Interviewer: The target is the head-tail adaptor protein from Bacillaceae.

Target sequence: MINAGHFNKRIEIEAFKGDFDDNGMWVEDWFPFTKAMAFIQVKQLKEVSENDVQTREGYTEMTIRQNKKTMAIETGMRVKQKVFGQELLYKVDDIDYRPNDNKYMTLKCIKE

Starting binder: MTKEEGLAVLEKAIREMDAGKADFPIEDVEVDGELAITVELLDDGLFLINWELKTGKKSYTEIPLTADEAIAKVKEILENN

Designer: Every structure and every change in binding described here is a prediction, not a measurement.

Interviewer: The first mutation is K58N, on the binder's fourth strand, where the lysine lies close to the target's K9. What happens?

Designer: Predicted affinity rises, and this mutant becomes the parent, the design that later mutants are built on and compared with. The asparagine rests against the target's N8. The gain probably comes from removing repulsion between two positive charges, perhaps helped by the new contact.

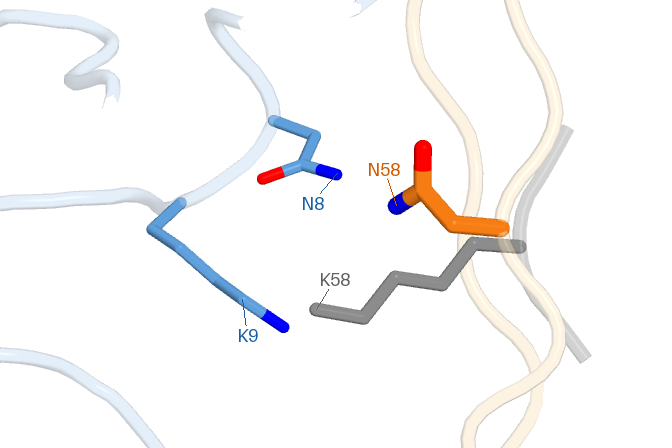
K58N beside target N8 and K9, with the old side chain in gray, the new one in orange and target residues in blue. The close-ups each come from a single predicted structure, whose polar contacts are dashed; the text goes by what most predictions agree on, which may be fewer bonds.

Interviewer: On the third strand, the binder's L48 only grazes the target's R65. What does L48E do?

Designer: Predicted affinity hardly moves, so the leucine stays. The glutamate forms a salt bridge with R65, and the binder's E30 and A36 pick up contacts with the target's R10. The cost of drawing charged groups out of water may cancel what the pairing offers.

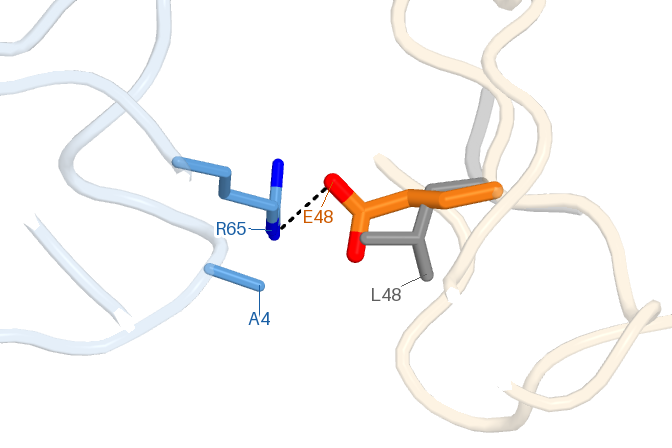
L48E, shown with target A4 and R65.

Interviewer: I26, on the binder's first strand, lies against the target's K35, A36 and M37. How does I26W fare?

Designer: The modelled interaction gets weaker. Tryptophan keeps all three contacts and also reaches the target's R10, so lost contacts don't explain it. The large ring may simply be awkward to accommodate.

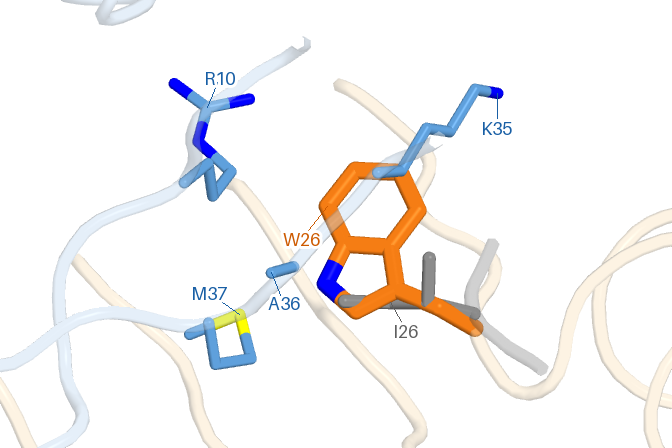
I26W with target R10, K35, A36 and M37.

Interviewer: Further along that strand, the binder's E30 leans on the target's F84. What about E30A?

Designer: Predicted affinity falls. Alanine makes no lasting contact with the target, and the binder's K54 also loses touch with F84. The glutamate's carbon chain seems to help cover the aromatic ring, and its charge may hold K54 in place.

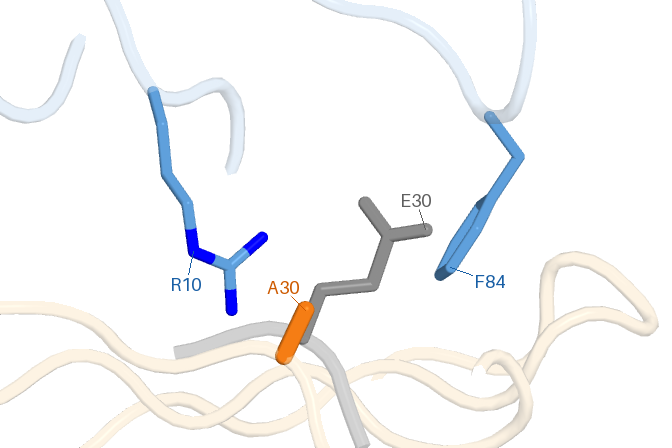
E30A near target R10 and F84.

Interviewer: L42G removes a side chain on the binder's second strand that sits against the target's R65. Does that matter?

Designer: The modelled interaction is about as strong as before, and the parent stays. Glycine gives up the contact, while the binder's E30 and A36 engage the target's R10. Either the leucine contributes little or those gains make up for it.

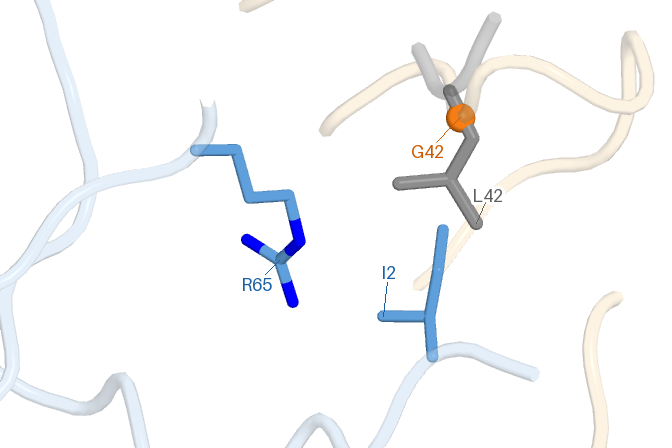
L42G with target I2 and R65.

Interviewer: On the same strand, the binder's E40 touches the target's M37 and forms a salt bridge with its R65. What comes of E40D?

Designer: Predicted affinity falls sharply. The binder can no longer be placed reliably on the target, so there are no new contacts to read. Aspartate keeps the charge but is one carbon shorter, which suggests that the acid needs glutamate's reach to meet R65 while lying against M37.

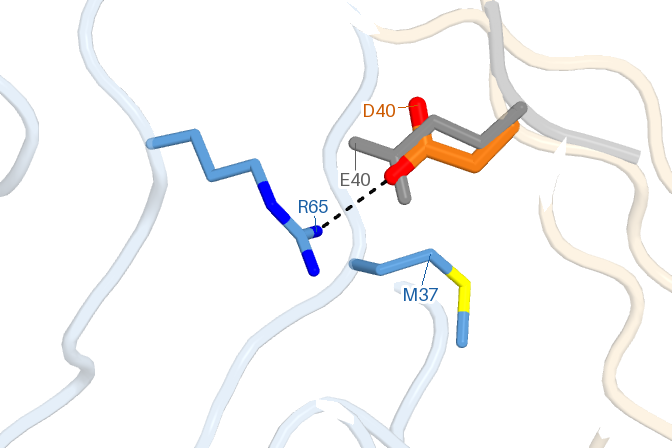
E40D alongside target M37 and R65.

Interviewer: P25 sits in a binder loop and just brushes the target's N67. And P25S?

Designer: The modelled interaction gets much weaker, with no dependable arrangement of the complex. So light a contact can't account for that. Proline restricts the backbone, and it may hold the neighbouring binder residues F24 and I26 in position.

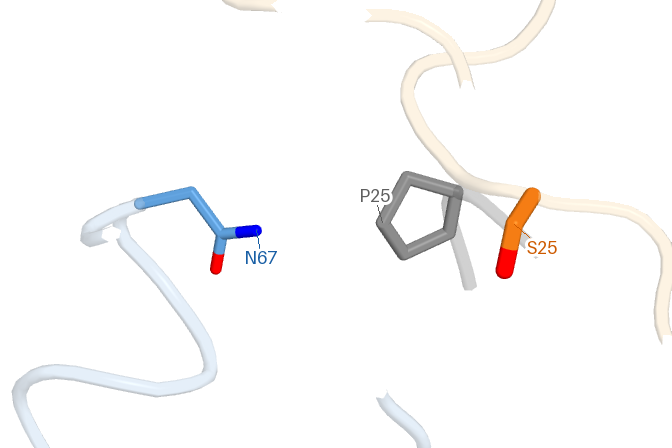
P25S with target N67.

Interviewer: The binder's own A36, on the second strand, contacts the target's F84. What is the result of A36E?

Designer: There is a large fall in predicted affinity, and it is unclear how the binder would sit. Glutamate may be forcing a charge against the aromatic ring, in a region where the binder already carries the acids E30 and E52.

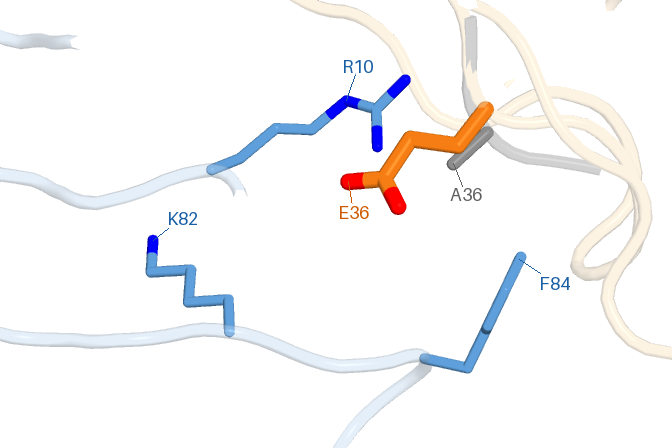
Binder A36E with target R10, K82 and F84.

Interviewer: E40R reverses the charge of the binder glutamate that meets the target's M37 and R65. Where does that lead?

Designer: To a weaker modelled interaction. The bridge to R65 is gone, and the arginine only skims the target's A4, F7 and M37. New contacts elsewhere, with the target's R10 and G85, don't compensate. Taken with E40D, this suggests that both charge and length matter, though the contacts don't say why aspartate fares worse.

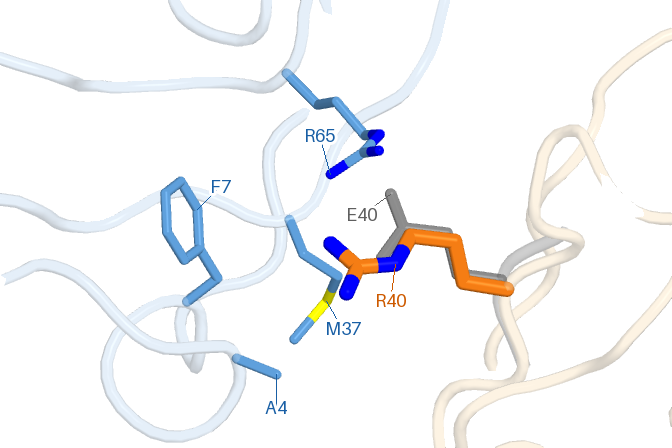
E40R among target A4, F7, M37 and R65.

Interviewer: N50, on the binder's third strand, rests on the target's N8 and M37. How does N50R compare with the parent?

Designer: Its predicted affinity falls. Arginine keeps both contacts and adds hydrogen bonds to the backbone of the target's A4 and F7, but the binder's N58 comes away from N8. That loss, or the cost of confining a long, charged side chain, may outweigh the added bonds.

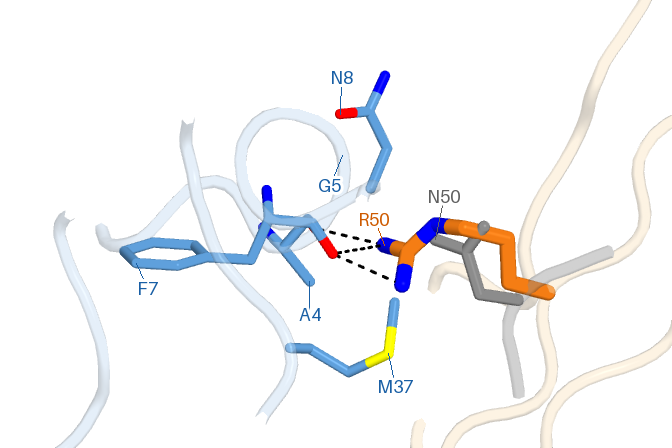
N50R with target A4, G5, F7, N8 and M37.

Interviewer: The binder's K54 reaches the target's F84 from a loop. What happens with K54S?

Designer: Predicted affinity holds about level, so the lysine is kept. Serine still touches F84, and the binder gains some contact elsewhere with the target's R10 and R65. Neither the lysine's length nor its charge appears essential.

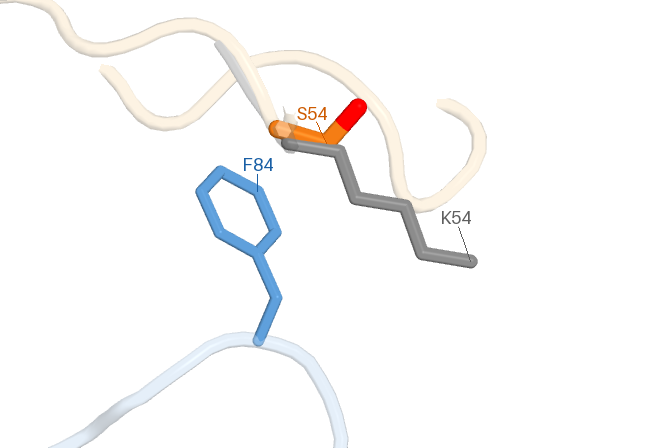
K54S next to target F84.

Interviewer: A36F puts an aromatic ring where the binder's alanine meets the target's F84. What does it do?

Designer: The modelled interaction is essentially unchanged, and the parent stands. The ring contacts the target's R10, K82, V83 and F84. R10 changes partners, gaining the binder's T38 and E52 but losing its salt bridge with the binder's D28. It looks like an even trade.

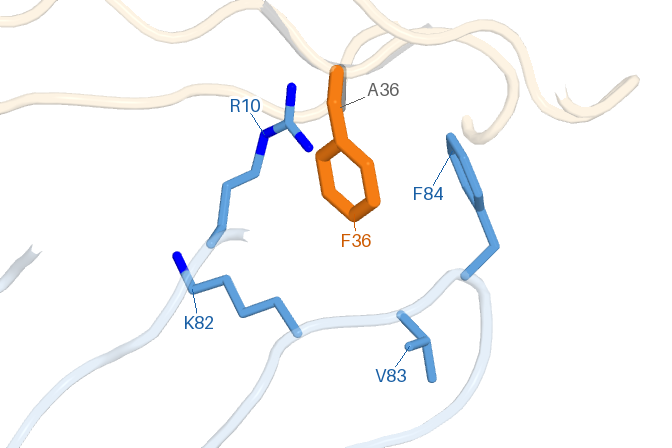
Binder A36F with target R10, K82, V83 and F84.

Interviewer: I26V takes one carbon off the binder isoleucine that lies on the target's K35, A36 and M37. How does that turn out?

Designer: The modelled interaction gets stronger, and I26V joins K58N in the parent. Valine keeps the target's K35 and A36, though it lets go of M37 in this mutant. Elsewhere, binder F24 reaches target P32, binder E30 pairs with target R10, and binder E40 settles against target R65. Since tryptophan does the opposite to predicted affinity, a smaller side chain may let the surrounding surfaces fit better.

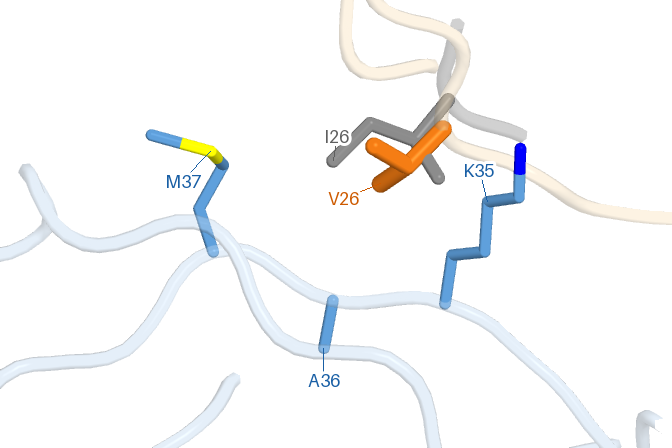
I26V with target K35, A36 and M37.

Interviewer: On the fourth strand, the binder's Y60 covers the target's A4 and G5. What about Y60A?

Designer: There is no real change in predicted affinity, and the tyrosine stays. Alanine retains only a faint contact with G5, while the binder's A36 gains one with the target's R10. The ring apparently contributes little for its size.

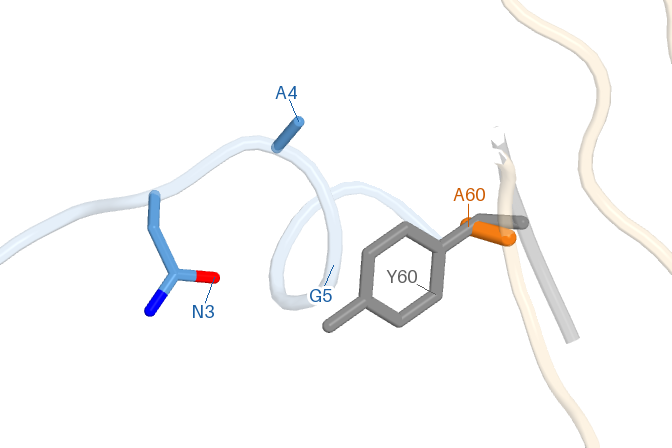
Y60A near target N3, A4 and G5.

Interviewer: T38, on the binder's second strand, sits against the target's M37. What follows from T38A?

Designer: Predicted affinity rises, making this mutant the parent. Alanine touches the target's R10 as well as M37, and the binder's D28 gains a salt bridge with the target's K35. Removing the branched, polar side chain may make room for R10 and avoid burying a hydroxyl beside methionine.

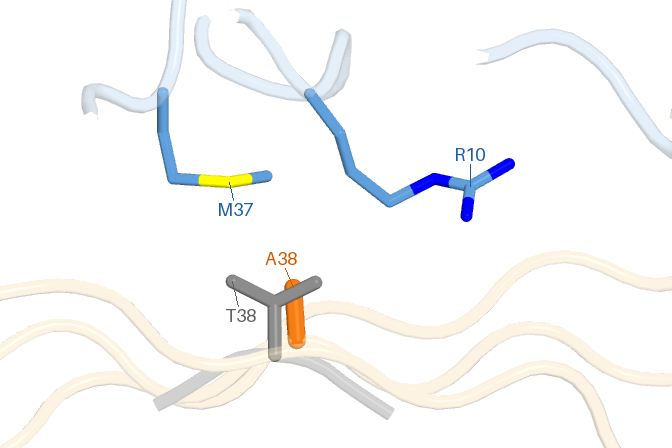
T38A with target R10 and M37.

Interviewer: In this parent, the binder's A36 still rests on the target's F84. How does A36I do?

Designer: The modelled interaction weakens, so alanine remains. Isoleucine touches both F84 and the target's R10, but binder D28 loses its salt bridges to target K35 and K82, and binder E30 no longer lies against R10. The branched side chain probably disturbs that charged network.

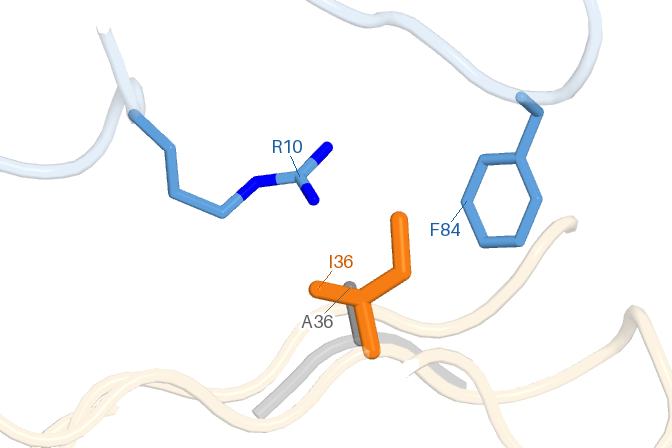
Binder A36I beside target R10 and F84.

Interviewer: Which design is best overall?

Designer: The one carrying K58N, I26V and T38A. Its predicted affinity is far higher than that of the starting binder, and its interface is modelled with confidence.

Final binder: MTKEEGLAVLEKAIREMDAGKADFPVEDVEVDGELAIAVELLDDGLFLINWELKTGKNSYTEIPLTADEAIAKVKEILENN

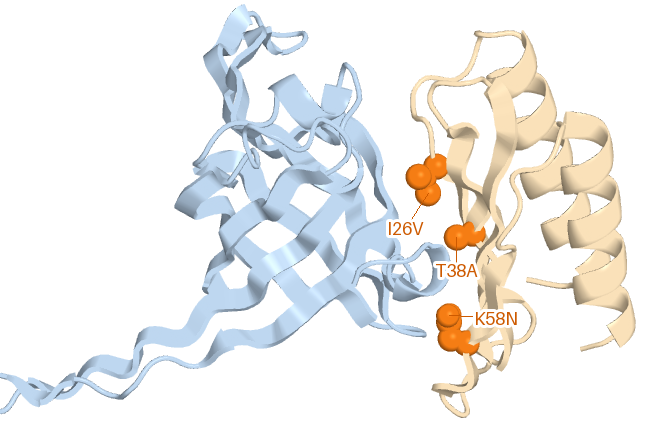
The final complex, with the target in pale blue, the binder in pale orange and the side chains changed by I26V, T38A and K58N as orange spheres.

Interviewer: So what does this target want from a binder?

Designer: The predictions favor compact, nonpolar side chains on the binder's first two strands: valine at 26 and alanine at 36 and 38, facing the target's K35 to M37, R10 and F84. Acids complete that surface. Binder D28 pairs with target R10, K35 and K82, binder E30 meets target R10, F84 and the backbone of G85, and a full-length glutamate at binder position 40 reaches target R65. The binder's F24 lies along the target's P32 to K35, probably supported by the proline at 25, and a neutral asparagine suits binder position 58, near the target's K9.

On the binder, the predictions argue against tryptophan at 26, alanine at 30, glutamate or isoleucine at 36, arginine at 50, replacing P25 with serine, and shortening or reversing the charge of E40. Phenylalanine at 36 is tolerated without benefit, as are the mutations tried at 42, 48, 54 and 60. Added contacts alone are a poor guide here, and the modelled interaction gains where a smaller side chain appears to ease crowding or repulsion.